The target was a nuclear transport factor 2 family protein from Actinocorallia, or possibly one domain of it.

Target sequence: MNPPVEDVIELEQLCATYALKMTQGDIGYIIEHVCTDDGTYSAFGETYNLEDWPSLVEAAPKGLFLTGRPVLELDGDTGSGEVPLLFVDQTNHHMRMGWYSDTYRRTENGWRLRTRRMTFLRRSGGADSGRPHDPRRPKPSAGRPG

Starting minibinder: SEEEQEEIEEIVEELEEEEEEDVSEELREEVKILRKAFKRLAKEGKLTLTEVKVYARLLRNSDKKSEEELEDVVDFLYSNEPIQKAVEELEQ

Here is the predicted structure of the unmutated complex.
């Protein structure tokens, strides 16, 4: 089933806005305009509500968030998506790769992100430069991700 | 044959069990080292209060996290350069 085109475009903008605002360090915008009031972020075996999430972001590495187009499944006013992510640390250019698993809800103000779960593709990249053919791939415990 | 396929599945199952044990032990040891580095830096005043709260939460109940969740915790703590350096010093 193909979701409505207008919903796809809106959700693509929502996901792109999240990535752009993370890159810019403006998570207040994300909380106010991207997330539902009960929004959550899950990673590391933890779930953060919007009261706790800013502290996680503050302690996290800073850098570029690049996302691909969401792969969506929509049903009326709810939906889910999977979104590929490439993160590049601004200081050392180490890469973190993986994807988000999202749920969305259509509100009176449009579609919003309700839950986002991060799944990391590579866990301990350490000195992984992101260059093709990087032969240095340390054990997971030795890495310094960006 | 049906007998051969059953033997193959037994071999694969045994191999998967060994891999899970080895990774779990390695990750548990790394978490212990990271705890030590974290505590040292926190006591020395080299981490902000926000970092202390975030890292402590991630380390709490580490024995109840899956292997993938622990790898993510390890990677997150290593993203902090002072923690990485403290781990290197502890391993000297």
């Amino acid at each position: 089933m193909n979701p409505p085109v207008e919903d796809v475009i809106e959700l693509e903008q929502l996901c792109a806005t999240y990535a752009l605002k993370m890159t810019q360090g403006d998570i207040g915008y994300i909380i106010e305009h991207v997330c539902t009031d009960d929004g959550t972020y899950s990673a590391f075996g933890e779930t953060y509500n919007l009261e706790d999430w800013p502290s996680l972001v503050e302690a996290a590495p800073k850098g570029l968030f690049l996302t691909g187009r969401p792969v969506l499944e929509l049903d009326g006013d709810t939906g889910s998506g999977e979104v590929p992510l490439l993160f590049v640390d601004q200081t050392n250019h180490h890469m973190r790769m993986g994807w988000y698993s999202d749920t969305y809800r259509r509100t009176e103000n449009g579609w919003r992100l309700r839950t986002r779960r991060m799944t990391f593709l590579r866990r301990s990249g350490g000195a992984d430069s992101g260059r093709p053919h990087d032969p240095r791939r340390p054990k997971p415990s030795a890495g310094r991700p960006g | 044959s049906e007998e051969e396929q059953e033997e193959i599945e037994e071999i694969v199952e045994e191999l998967e069990e060994e891999e899970e044990e080895d990774v779990s032990e390695e990750l548990r040891e790394e978490v212990k080292i990271l705890r030590k580095a974290f505590k040292r830096l926190a006591k020395e005043g080299k981490l902000t209060l926000t970092e202390v709260k975030v890292y402590a939460r991630l380390l709490r109940n580490s024995d109840k996290k899956s292997e993938e969740e622990l790898e993510d915790v390890v990677d997150f703590l290593y993203s902090n350069e002072p923690i990485q350096k403290a781990v290197e010093e502890l391993e000297q």

All structures and binding outcomes here were predicted computationally, and none was measured.

## Variant 1: E26→M/E51→Y

In the E26→M/E51→Y variant, predicted recognition of the target was far poorer than for the starting template. Binder E26, in helix 2, had made no lasting contact, and E51, in helix 3, had only grazed target A59. The variant could not be placed reliably on the target. Both mutations traded a charge for a hydrophobic group, but the sparse original contacts did not explain the result.

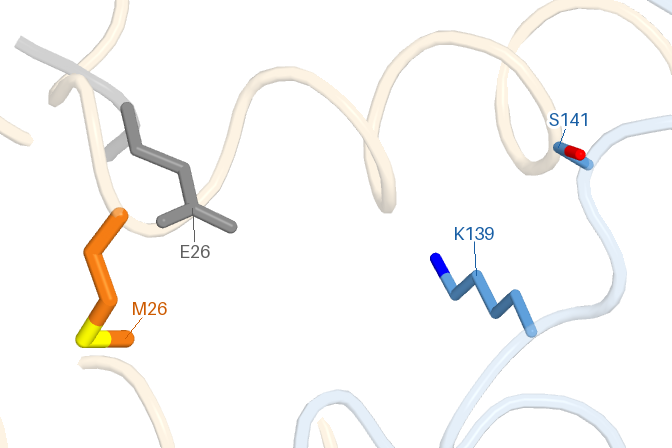
E26→M is shown with target K139 and S141, with the old side chain gray, the new one orange and target residues blue. Only one of the repeated predictions is pictured each time, with dashes for its possible hydrogen bonds; the text goes by what most predictions agree on, which may be fewer bonds.

## Variant 2: L58→N/V74→I

In a word, the prediction for L58→N/V74→I was worse. In helix 3, binder L58 had rested against target F44, whereas N58 hydrogen-bonded to target Y48 instead. Position 74, in helix 4, went from no stable contact to brushing target S129, and the binder moved. The hydrogen bond may have been poor compensation for losing nonpolar contact with an aromatic ring.

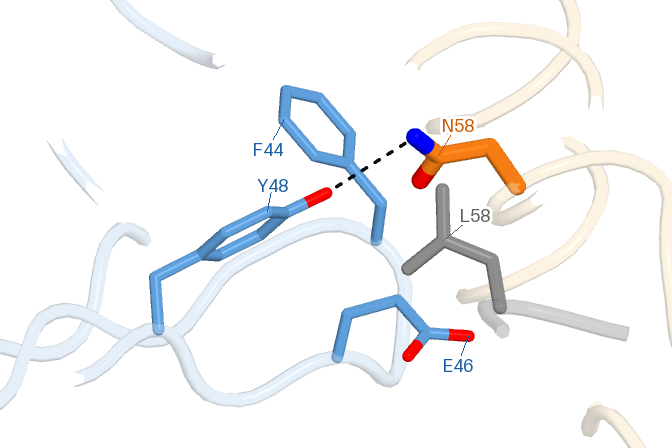
L58→N is shown with target F44, E46 and Y48.

## Variant 3: T50→Y/F76→L

The T50→Y/F76→L change seemed to hurt predicted binding. Y50, in helix 3, lay against target S55 and E58 as threonine had. In helix 4, F76 had spanned target F44, L56, A59 and A60, but leucine reached only F44 and A60. The binder settled differently, with its E51 and Y55 engaging target A59 and its L58 meeting target E46. These gains apparently did not make up for the smaller side chain's reduced coverage of the hydrophobic patch.

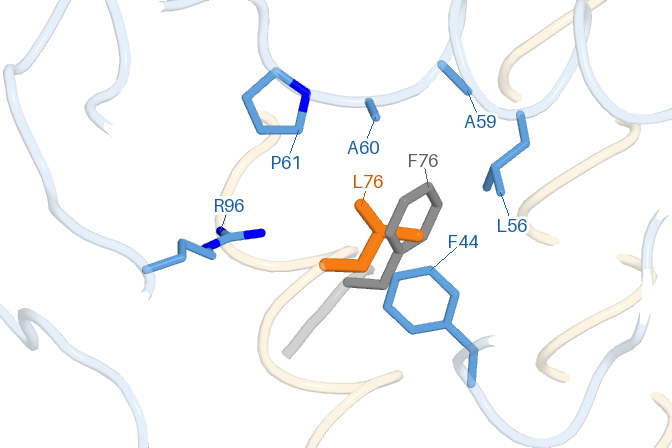
F76→L is shown with target F44, L56, A59, A60, P61 and R96.

## Variant 4: N61→R/E69→D

With N61→R/E69→D, modelled recognition was better, and this variant became the template. Binder position 61, in the loop after helix 3, had no persistent target contact before or after. D69, in helix 4, sat against target F44 and G45 just as E69 had, although the binder's placement changed. A shorter acid might fit more easily beside that target loop, but the contacts did not reveal which mutation helped.

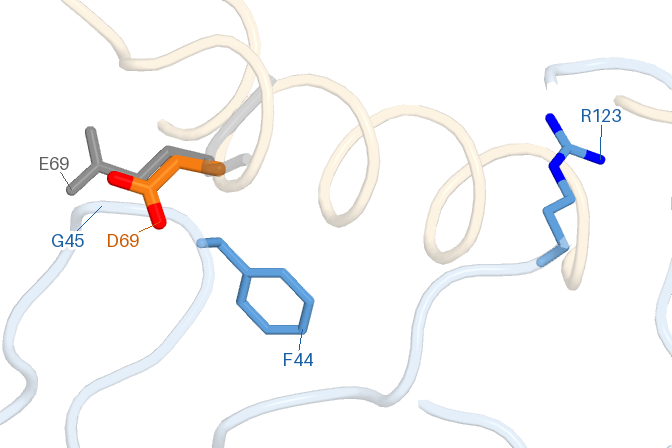
E69→D is shown with target F44, G45 and R123.

## Variant 5: L58→M/Y78→A

The computed verdict on L58→M/Y78→A was better, and both mutations joined N61→R/E69→D in the template. Binder M58 kept leucine's contact with target F44, while alanine at 78, in helix 4, gave up tyrosine's glancing contact with target R131. Flexible, nonpolar methionine may have adapted more closely to the F44 ring, though removing a bulky peripheral tyrosine could equally have helped.

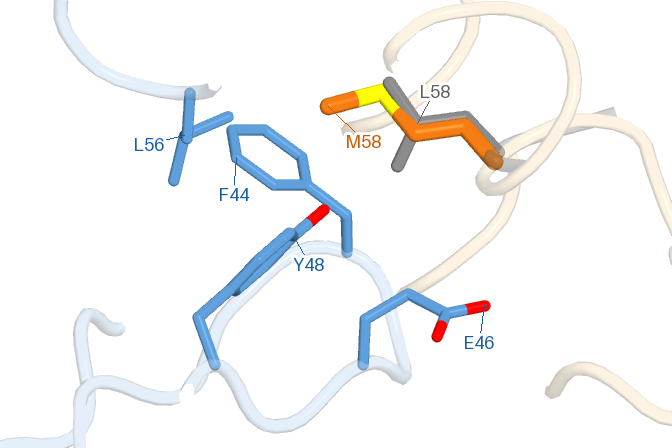
L58→M is shown with target F44, E46, Y48 and L56.

## Variant 6: E51→V/D72→S

The E51→V/D72→S change appeared to hurt predicted binding badly. In the template, D72 in helix 4 lay against target F44 and F120 and formed a salt bridge with target R122, while binder E51 only skimmed target A59. No dependable bound arrangement emerged for the variant. Serine could not supply the charge for that bridge, a plausible cause. However, variant 1 had also replaced E51 and fared similarly, so that position remained suspect.

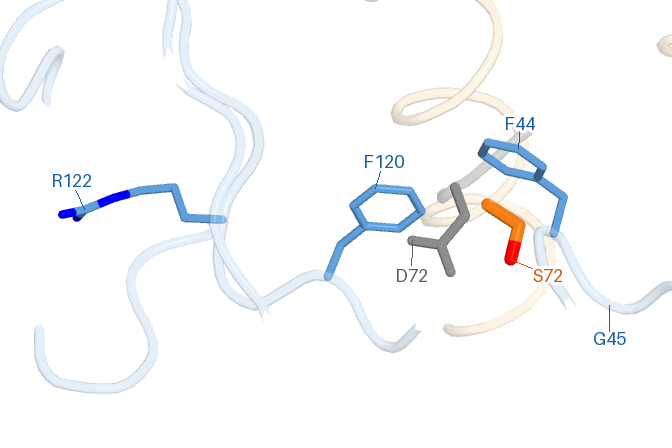
D72→S is shown with target F44, G45, F120 and R122.

## Variant 7: V74→R/D75→T

For V74→R/D75→T, recognition was predicted to be much poorer. In the template's helix 4, V74 lightly touched target R131 and D75 leaned on target P132. The variant's position on the target was too uncertain to assign contacts. Adding a positive charge and removing a negative one near target R131 may have been electrostatically unfavorable.

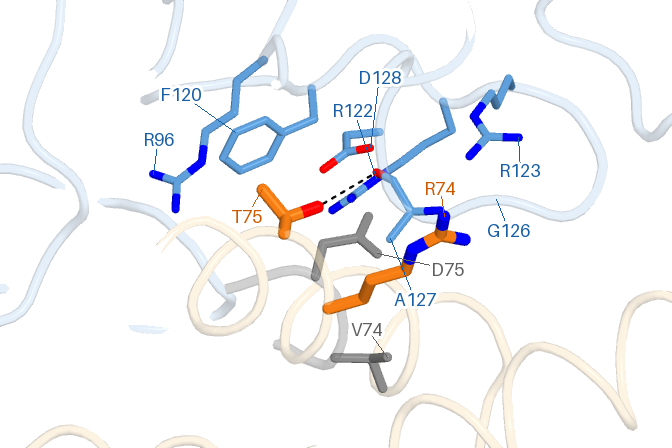
V74→R/D75→T is shown with target R96, F120, R122, R123, G126, A127 and D128.

## Variant 8: E68→W/D69→Y

Summed up briefly, E68→W/D69→Y was far worse in the prediction. Early in helix 4, W68 preserved glutamate's contact and backbone hydrogen bond with target R122, and Y69 stayed against target F44 and G45. The binder nevertheless shifted, and its loop residue K65 lost a hydrogen bond to the target F44 backbone. The large rings may have displaced the helix, and they also removed negative charge near target R122.

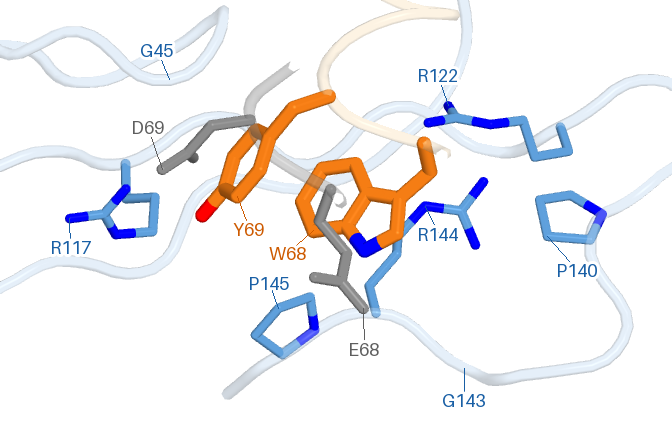
E68→W/D69→Y is shown with target G45, R117, R122 and the P140 to P145 region.

## Variant 9: E68→I/F76→A

The E68→I/F76→A change looked very damaging to modelled binding. Binder E68 had engaged target R122, and F76 had covered target F44, L56 and A60. The variant had no trustworthy docking position. Alanine's methyl group probably left much of that hydrophobic patch unfilled, consistent with the milder setback when leucine was present, although E68→I may have contributed.

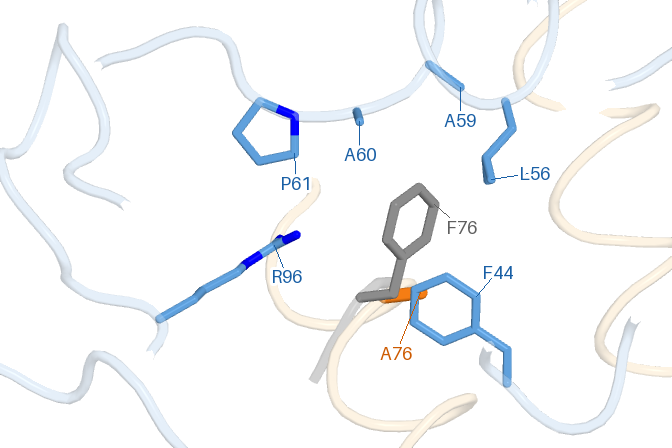
F76→A is shown with target F44, L56, A59, A60, P61 and R96, with the variant overlaid on the template's pose.

## Variant 10: V73→F/D75→N

In the V73→F/D75→N variant, computed recognition was poorer. Valine in helix 4 had nestled against target F44, but the larger F73 hardly reached it. N75 exchanged aspartate's contact with target P132 for hydrogen bonds to target S129 and R131, and binder D69 gained a salt bridge with target R117. The added polar contacts apparently did not offset a looser fit at F44, the lost charge at 75, or both.

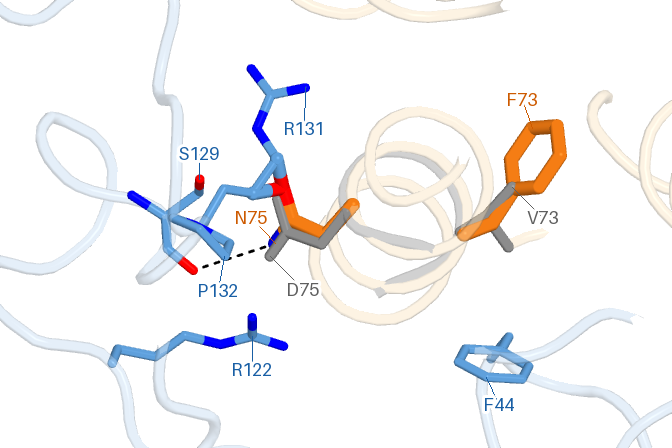
V73→F/D75→N is shown with target F44, R122, S129, R131 and P132.

## Variant 11: T50→N/R57→K

The short version for T50→N/R57→K was a far worse prediction. N50 stayed against target S55 and now hydrogen-bonded to target E58. Further along helix 3, K57 retained arginine's contacts with target E46 and Y48 and its hydrogen bond to the target T47 backbone, but lost the salt bridges to E46 and D52. The binder moved, separating its K65 from the target F44 backbone and its S79 from target P61. Arginine's broad guanidinium group could probably span the acids in a way that lysine's single amine could not.

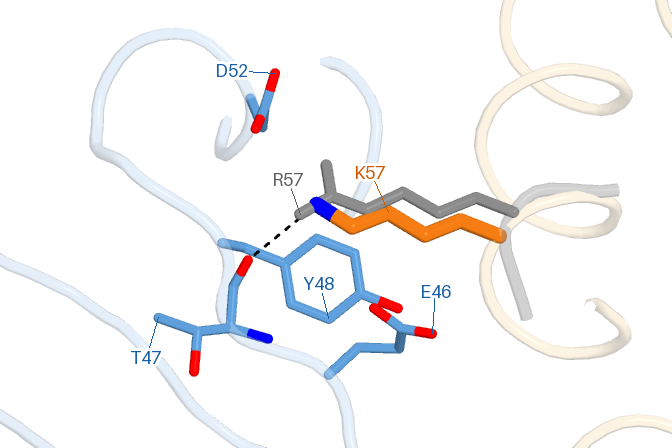
R57→K is shown with target E46, T47, Y48 and D52.

## Variant 12: D69→Y/E81→P

The D69→Y/E81→P change seemed to set predicted binding far back. Binder D69 had sat against target F44 and G45, and E81, in helix 5, had only brushed target N92. Modelling gave no convincing complex for the variant. As in variant 8, tyrosine may have crowded the target loop, while proline, lacking a backbone NH, could have disturbed helix 5.

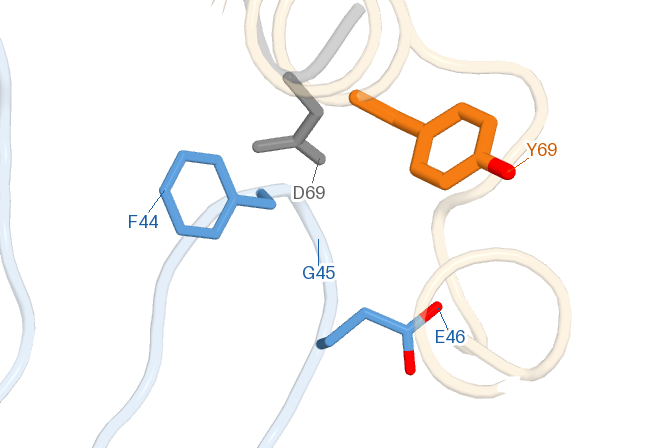
D69→Y is shown with target F44, G45 and E46, with the variant overlaid on the template's pose.

## Variant 13: E18→L/K36→E

With E18→L/K36→E, expected recognition was much poorer. Neither binder position, 18 in a loop or 36 in helix 2, held a consistent target contact before or after. Still, the binder changed position and its S79 came away from target P61. Direct contacts at the mutated sites offered no explanation, though an effect on the binder's own fold was possible.

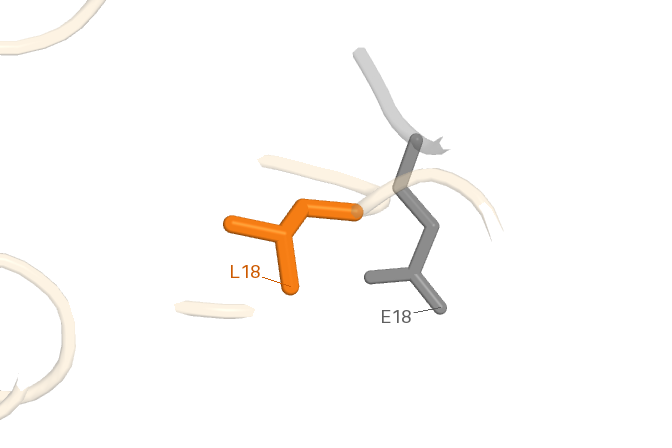
E18→L is shown with the template overlaid on the variant's pose and no target residue close enough to draw.

## Variant 14: M58→Y/F76→Q

Put simply, M58→Y/F76→Q was predicted to be far worse. Binder Y58 kept the contact with target F44 and extended to target L56. Q76 still touched F44 and hydrogen-bonded to target R96, but gave up phenylalanine's contacts with target L56 and A60. The binder was repositioned, and its S79 left target P61. A polar amide probably suited the hydrophobic patch poorly, and the bulk of Y58 may have added to the problem.

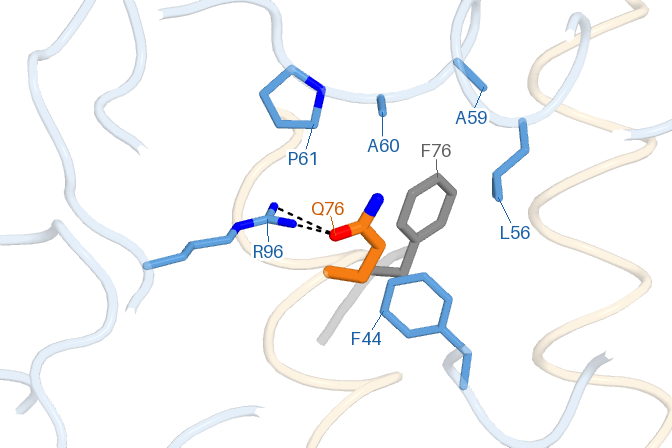
F76→Q is shown with target F44, L56, A59, A60, P61 and R96.

## Variant 15: E68→Y/V73→F

The E68→Y/V73→F change appeared to weaken predicted binding. Binder Y68 maintained the contact and backbone hydrogen bond with target R122, while F73 again made only marginal contact with target F44. Binder R61 came to rest on target E46, and binder R57 stopped resting on it. The repeat of variant 10's pattern suggested that phenylalanine fitted position 73 less well than valine, though it was never tried alone.

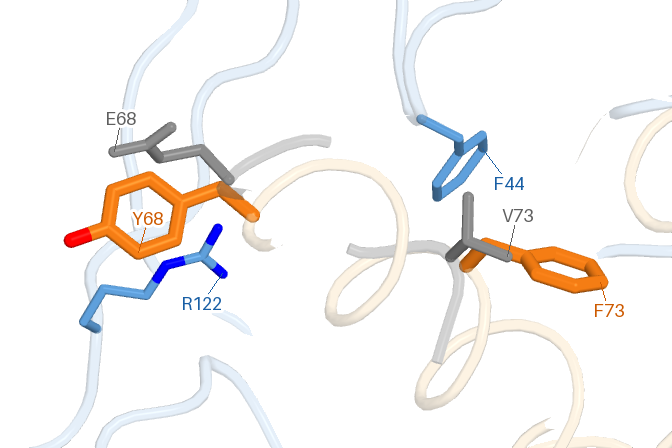
E68→Y/V73→F is shown with target F44 and R122.

## Variant 16: V73→I/F76→A

In the V73→I/F76→A variant, modelled recognition was far poorer. Binder V73 and F76 had both pressed against target F44, with F76 also reaching target L56 and A60. As with the earlier F76→A variant, no reliable binding mode was found. Loss of the ring was the likelier cause, leaving the tolerance for isoleucine at 73 unresolved.

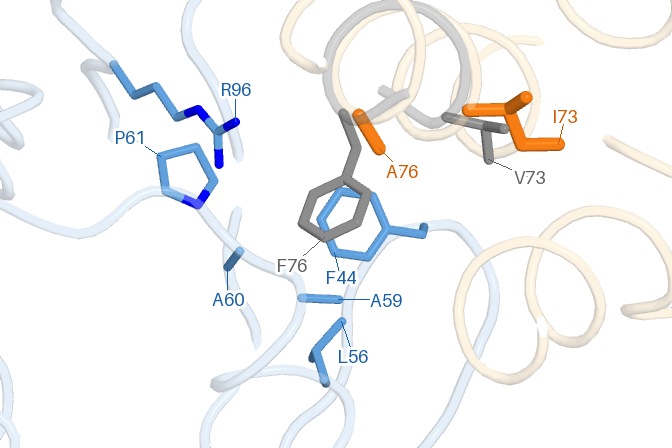
V73→I/F76→A is shown with target F44, L56, A59, A60, P61 and R96, with the variant overlaid on the template's pose.

## Final design and target preferences

The best design was variant 5, carrying L58→M/N61→R/E69→D/Y78→A. Its interface was predicted with confidence, and its computed binding was far better than that of the start.

Final sequence: SEEEQEEIEEIVEELEEEEEEDVSEELREEVKILRKAFKRLAKEGKLTLTEVKVYARMLRRSDKKSEEDLEDVVDFLASNEPIQKAVEELEQ

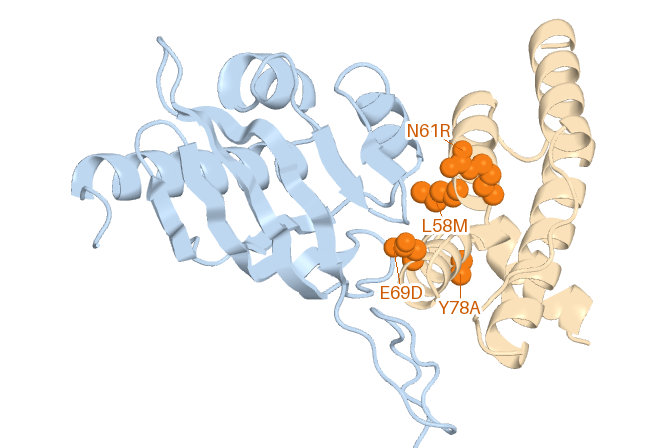
The whole final complex is shown with the target pale blue, the binder pale orange and side chains that differ from the start as orange spheres.

Because mutations came in pairs, preferences at individual positions remained inferences. The predictions favored a close, largely nonpolar fit around target F44, with flexible methionine at binder position 58, compact valine at 73 and a short acid at 69. Phenylalanine at 76 extended that surface to target L56 and A60, and every variant replacing it fared worse. Binder T50 and V54, which was never varied, lay along the target helix around S55.

Around this core, the predictions favored complementary charges. Binder R57 bridged target E46 and D52, and K65 paired with E46 while hydrogen-bonding to the F44 backbone. On the other side, binder E68, E71 and D72 met target R122, and E30 paired with target R131.

The predictions argued against smaller or polar residues at binder position 76, lysine at 57, aromatic rings at 68, 69 or 73, and removing acids from helix 4. New hydrogen bonds did not rescue variants that loosened the hydrophobic core, and even positions with little or no target contact, such as 18, 36 and 51, could not be assumed safe to change.